# Mutating a minibinder against a bacterial DUF2695 protein

The target is a bacterial DUF2695 domain-containing protein: MDEKQRKKELTKEFKQKQREAFEQSLPMERVLFEKLFDYLDIKLEENECDDTNKLTREFLTKNKIENNQAVLSWLSENGGYCDCEILANIEEKFD

The starting design is a 63-residue minibinder: QSPLEFAMKAFERIERLAEEAGTKAAERDLAEARRIMADVFEGKMDPQEAVKRLRRIIRRLKQ

This is the structural model for those sequences.
Amino acid sequence: MDEKQRKKELTKEFKQKQREAFEQSLPMERVLFEKLFDYLDIKLEENECDDTNKLTREFLTKNKIENNQAVLSWLSENGGYCDCEILANIEEKFD
Amino acid sequence: QSPLEFAMKAFERIERLAEEAGTKAAERDLAEARRIMADVFEGKMDPQEAVKRLRRIIRRLKQ
Repeated sequence: MDEKQRKKELTKEFKQKQREAFEQSLPMERVLFEKLFDYLDIKLEENECDDTNKLTREFLTKNKIENNQAVLSWLSENGGYCDCEILANIEEKFD
Repeated sequence: QSPLEFAMKAFERIERLAEEAGTKAAERDLAEARRIMADVFEGKMDPQEAVKRLRRIIRRLKQ
């Protein structure tokens, strides 16, 4: 195995470790975030973002998420202050 | 962040997803995304409409 292949493998391992750390940091299950993003996609096709996280709060209430404030805080800490920013800045972290 | 900035971020995400997929379908999706961005920069499409269309492409790439 040459140095180019070794560096490529080390880079892959580093990125995998970062993805695992991200998963462990989630304040709710990944599937709930995926449902949130689908909900926001639908709602924002119907309505413009009002520069708040109103739709996200509605989702969390409808889905009876007990730790709503922790989820909202996590979102804002990661650049999702409003529903538009959640789709633009947060969803891609789940790629 | 402006609608144009959101569209640009969505386009960059499509580039990454399409490169990772490497399929003919992903190449067609990327070509469509490029046409959307061209229309935005030429003033033919509202950036907010572009964001919606680019997001539909992202969903398709993730399936």

The site is mostly helical and strongly acidic. Target residues E34, D41, E45, E91, E92 and D95 supply negative charge, while C84, L87 and A88 offer nonpolar surface. The binder faces them with its N-terminus and its first and third helices.

Every structure and binding change here is computed by a model, not measured. Each variant is built from, and compared with, the best design so far, called the incumbent.

## Q1M+R56H

At the binder's N-terminus, Q1 hydrogen-bonds to target N89. In helix 3, R56 forms a salt bridge with target E45. Replacing both is predicted to boost binding greatly, and this variant becomes the incumbent.

M1 rests against target C84, E85 and A88 and makes a backbone hydrogen bond to D51, while H56 hydrogen-bonds to E45. Binder F6 gains contact with target L87, and binder K9 trades its E92 salt bridge for contact with A88 and a hydrogen bond to N89. Methionine plausibly covers the nonpolar patch better than glutamine, though this pair alone cannot assign credit.

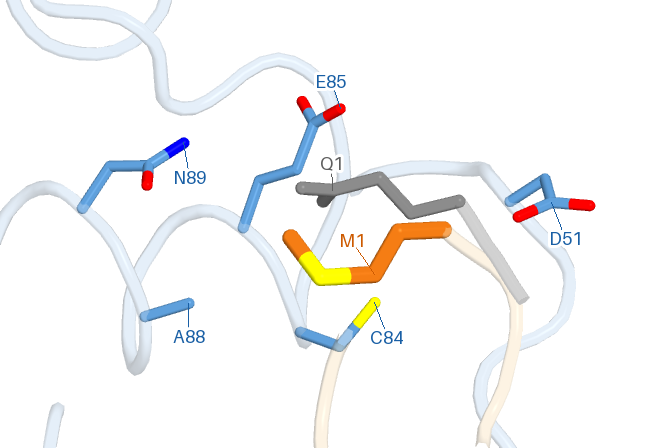
Q1M near target D51, C84, E85, A88 and N89, with the old binder laid onto the new pose, the old side chain gray, the new one orange and target residues blue. Here and below, any dashes link polar atoms that lie close in one sampled model; the text counts only contacts that most of the models share.

## H56R

Binder H56 touches and hydrogen-bonds to target E45. Restoring arginine leaves predicted binding about the same, so H56 stays. The arginine only grazes E45. Since undoing this mutation costs essentially nothing, the earlier gain appears to come from Q1M.

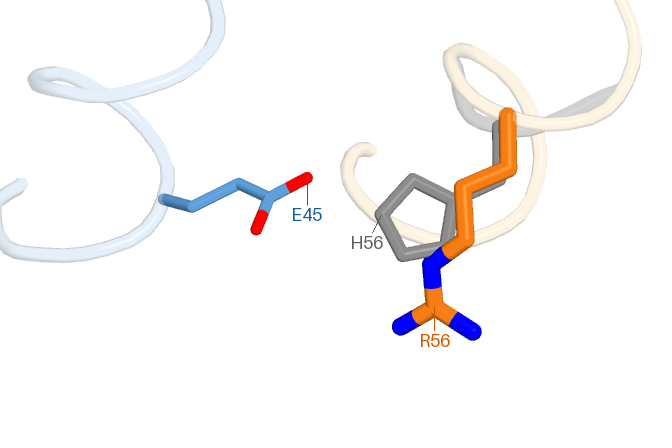
H56R beside target E45.

## F6W+K62H

In binder helix 1, F6 sits against target C84, L87 and A88, while K62 in helix 3 pairs with target E91. Together, the mutations are predicted to diminish binding sharply, and neither is kept.

The model cannot place this variant with confidence. Tryptophan may crowd the patch, and mostly neutral histidine may forfeit the salt bridge, but their effects cannot be separated.

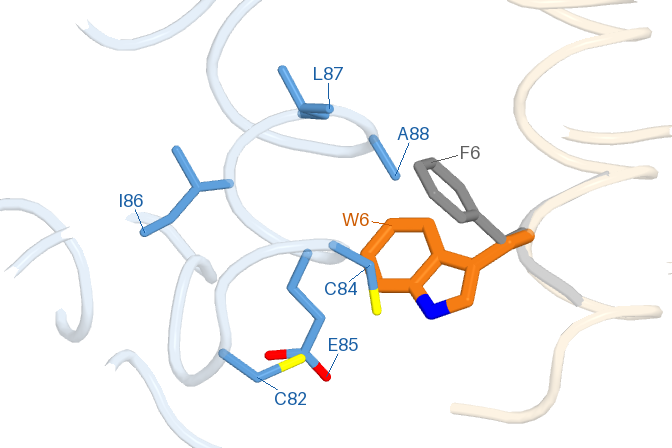
F6W, laid onto the incumbent's pose, near target C82, C84, E85, I86, L87 and A88.

## F6V

Here valine replaces the binder ring that covers target C84, L87 and A88. The mutation is predicted to diminish binding greatly, so F6 remains.

V6 hardly reaches A88. Binder M1 also loses its contacts with target D51 and C84, and binder K9 loses A88. The ring seems both to fill space that valine cannot and to keep its neighbors seated.

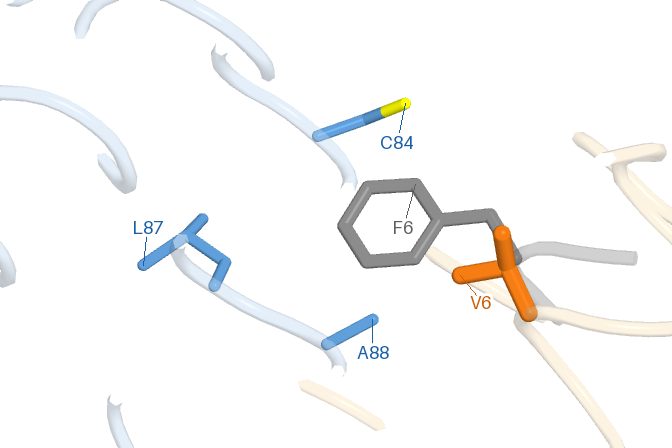
F6V with target C84, L87 and A88.

## K62R

Near the binder's C-terminus, K62 makes a salt bridge to target E91. Arginine is predicted to boost binding, and it joins the incumbent.

R62 lies against E91 and forms salt bridges with target E34, E91 and D95. The charge is unchanged, so the likely advantage is geometry: arginine's broad guanidinium group can engage several carboxylates at once.

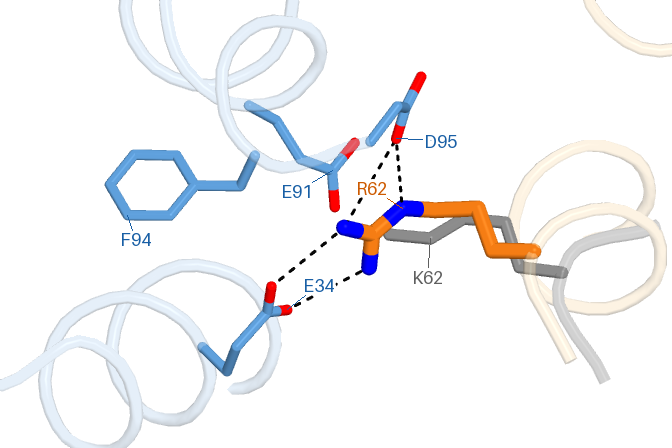
K62R among target E34, E91, F94 and D95.

## H56R alongside R62

In the new incumbent, binder H56 has no consistent contact with the target. With arginine in its place, predicted binding holds roughly level, and H56 is retained. R56 does form a salt bridge with target E45, but perhaps the attraction only repays the cost of displacing water.

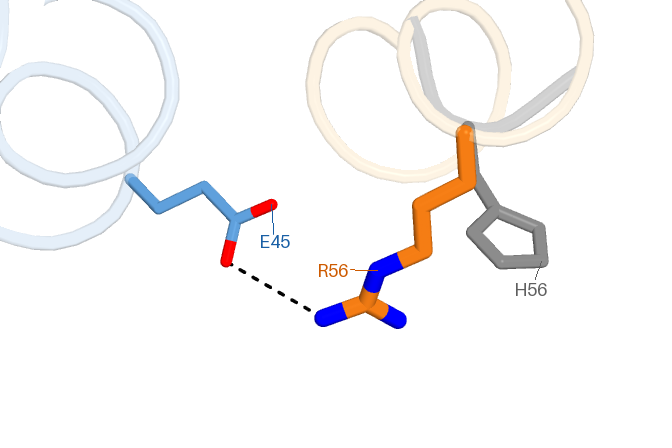
H56R and target E45.

## M1Q

Binder M1 contacts target C84, E85 and A88, with a backbone hydrogen bond to D51. Returning to glutamine is predicted to diminish binding steeply, so methionine stays.

Q1 hydrogen-bonds to target N89 again, and binder K9 recovers its E92 salt bridge. However, binder F6 loses target L87, and binder Q48 loses target L44 and E48. This supports the idea that methionine's nonpolar packing helps position the wider interface.

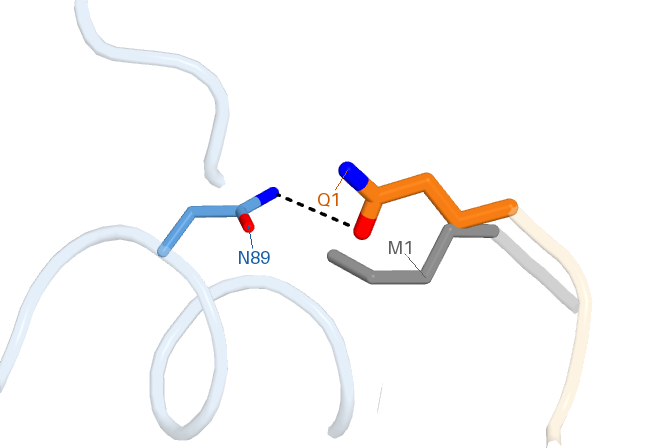
M1Q near target N89, with the old binder laid onto the new pose.

## K52N

K52, in binder helix 3, leans on target E45. Asparagine makes little difference to predicted binding and is not adopted. N52 still touches E45, although binder Q48 loses its hydrogen bond to target L44. A positive charge appears dispensable at position 52.

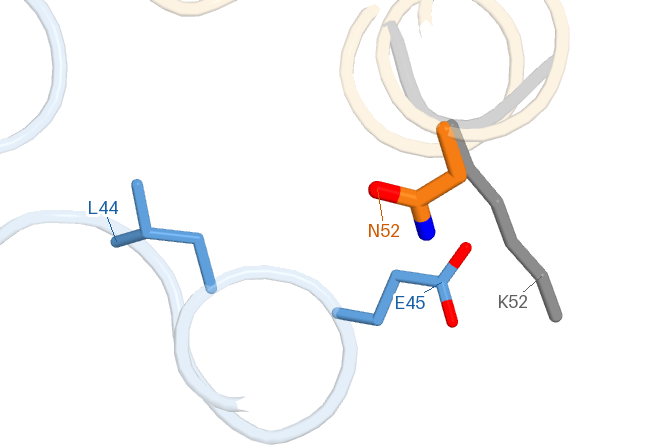
K52N beside target L44 and E45.

## Q48S

Also in helix 3, binder Q48 hydrogen-bonds to the backbone of target L44 and rests against target E48. Serine is predicted to diminish binding, and the incumbent stands.

S48 hydrogen-bonds to E48 but gives up both original contacts. Because K52N loses the L44 bond without a clear penalty, reduced packing may be the more important loss.

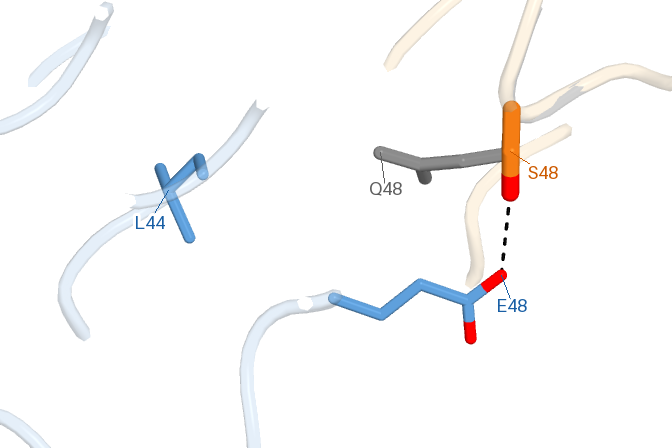
Q48S with target L44 and E48.

## R62I

Binder R62 bridges target E34, E91 and D95. Swapping in isoleucine is predicted to diminish binding severely, so arginine remains. No reliable bound arrangement emerges, probably because a short hydrocarbon side chain offers nothing to these clustered negative charges.

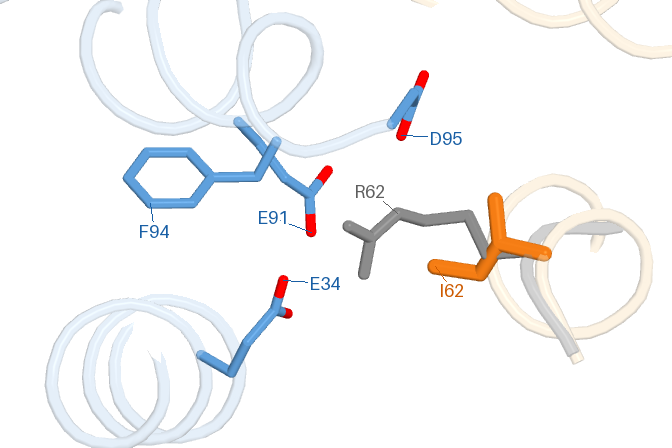
R62I, laid onto the incumbent's pose, near target E34, E91, F94 and D95.

## L17F+R59Y

L17 in binder helix 1 just brushes target D95, while R59 in helix 3 forms salt bridges with target D41 and E45. This pair is predicted to diminish binding greatly and is dropped.

The modelled complex is too uncertain to read contacts from. Losing R59's charge is a plausible cause, but neither mutation is tested alone.

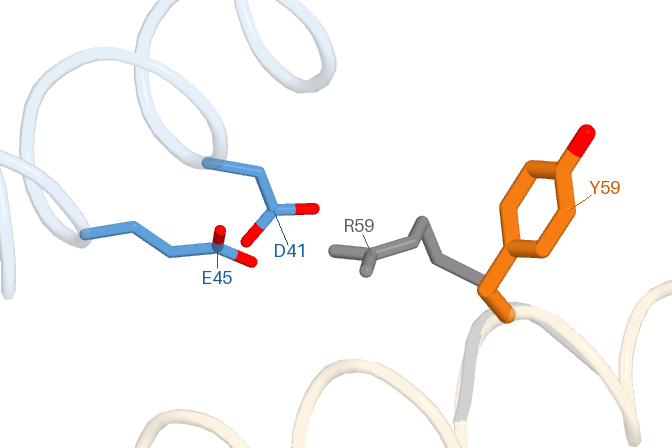
R59Y, laid onto the incumbent's pose, beside target D41 and E45.

## L17Y

Binder L17, with its marginal contact to target D95, now becomes tyrosine. Predicted binding is essentially unchanged, and leucine stays.

Y17 lies against D95 and hydrogen-bonds to it, yet these added contacts bring no evident benefit. Tolerance of an aromatic ring here points toward R59Y as the problem in the previous pair, without proving it.

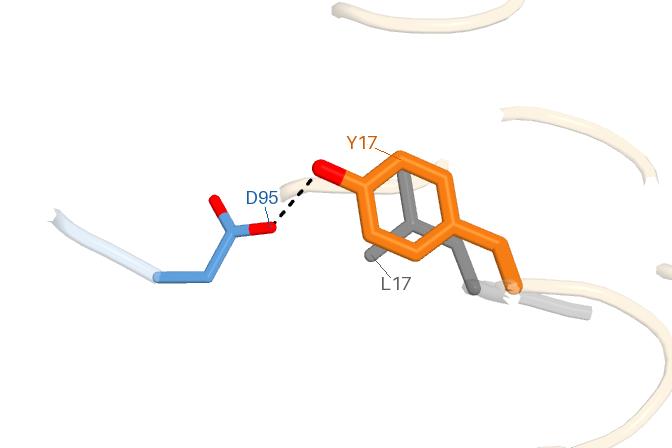
L17Y next to target D95.

## F6W+R55N

Binder F6 covers target C84, L87 and A88. From helix 3, R55 also touches L87 and makes salt bridges to target D41 and E91. Mutating both is predicted to diminish binding heavily, leaving the incumbent in place.

The variant has no dependable placement. Both variants containing F6W fare badly, which suggests crowding, but each also removes a salt-bridging residue that could explain the loss.

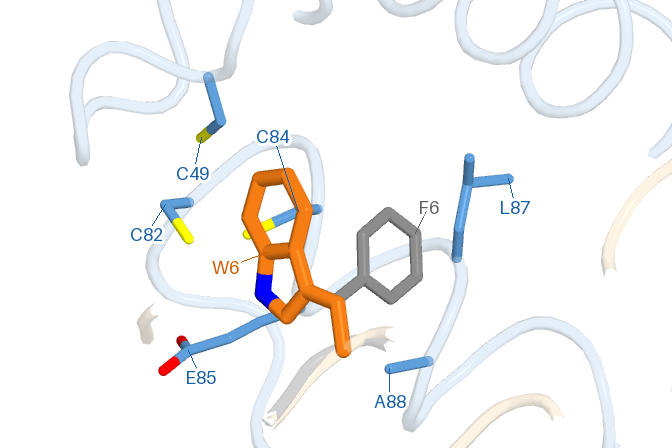
F6W, laid onto the incumbent's pose, near target C49, C82, C84, E85, L87 and A88.

## I58T+R62P

In binder helix 3, I58 scarcely contacts target E91, whereas R62 engages E34, E91 and D95. The double mutation is predicted to diminish binding sharply and is discarded.

The model settles on no trustworthy complex. Proline removes the charge and may fray the helix end, while threonine could disturb the binder's own packing. Their shares are unknown.

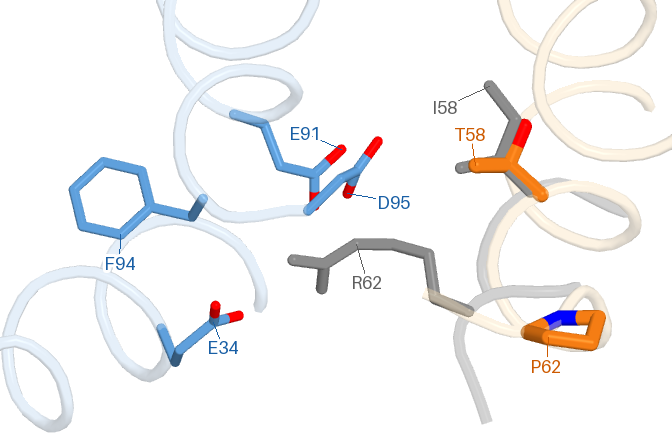
I58T+R62P, laid onto the incumbent's pose, with target E34, E91, F94 and D95.

## R13S

R13 in binder helix 1 lies along target E91 and E92 and forms salt bridges with E91 and D95. Serine is predicted to diminish binding greatly, so R13 is kept. The bound position becomes uncertain, presumably because serine has neither the reach nor the charge for these acids.

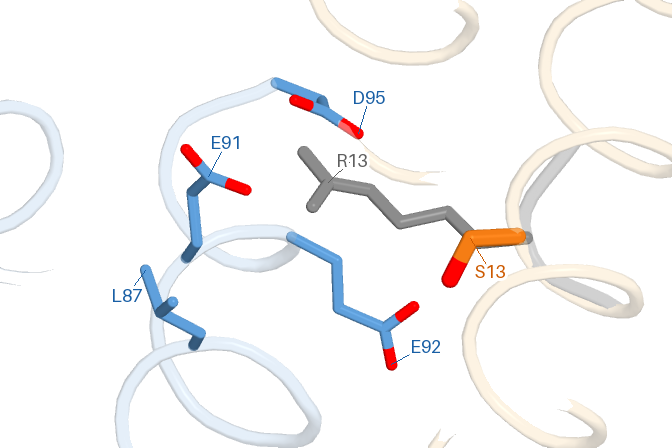
R13S, laid onto the incumbent's pose, near target L87, E91, E92 and D95.

## R13K

Lysine now replaces the same binder arginine, which contacts target E91, E92 and D95. It too is predicted to diminish binding by a wide margin, and the incumbent holds.

K13 keeps the salt bridges to E91 and D95 but lacks the packing against E91 and E92, and binder R62 loses its bridge to target E34. Charge alone seems insufficient: arginine's flat head group probably matters too.

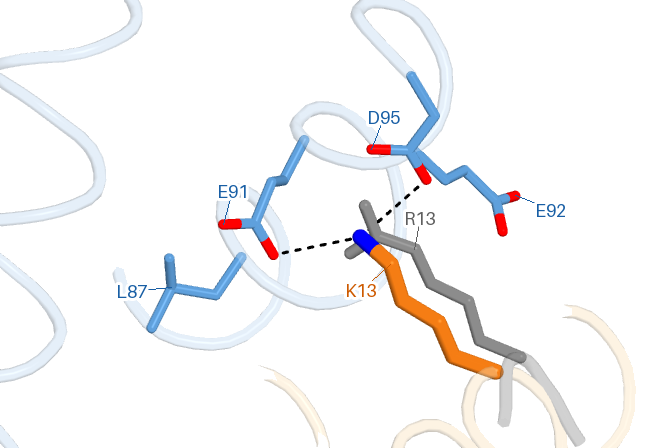
R13K among target L87, E91, E92 and D95.

## Q1M+R56H+K62R

The best design overall carries these three mutations: MSPLEFAMKAFERIERLAEEAGTKAAERDLAEARRIMADVFEGKMDPQEAVKRLRHIIRRLRQ

Together they are predicted to boost binding greatly over the start, with a confidently modelled interface. The gains trace to Q1M and K62R, while R56H appears neutral.

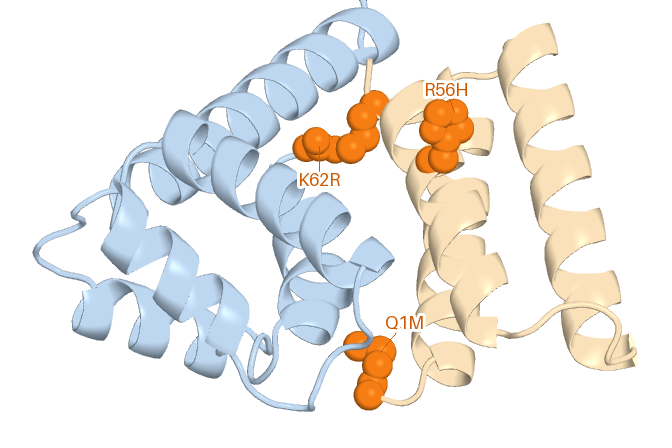
The final complex, with the target pale blue, the binder pale orange and the side chains changed by Q1M+R56H+K62R as orange spheres.

## What this target wants from a binder

The predictions favor substantial nonpolar side chains over target C84, L87 and A88: methionine at binder position 1 and phenylalanine at 6. At the acidic cluster around target E91 and D95, they favor arginine at binder positions 13 and 62, where it outperforms lysine.

Glutamine is preferred to serine at binder position 48. Binder R55 and R59, which both pair with target D41, look worth keeping, although that evidence comes from double mutations. Positions 17, 52 and 56 tolerate the single mutations tried, and extra polar contacts there bring no clear predicted gain.

The predictions argue against making position 1 polar, shrinking position 6 or removing the positive charge at 13 or 62. Tryptophan at 6 remains suspect, though it is never tested alone.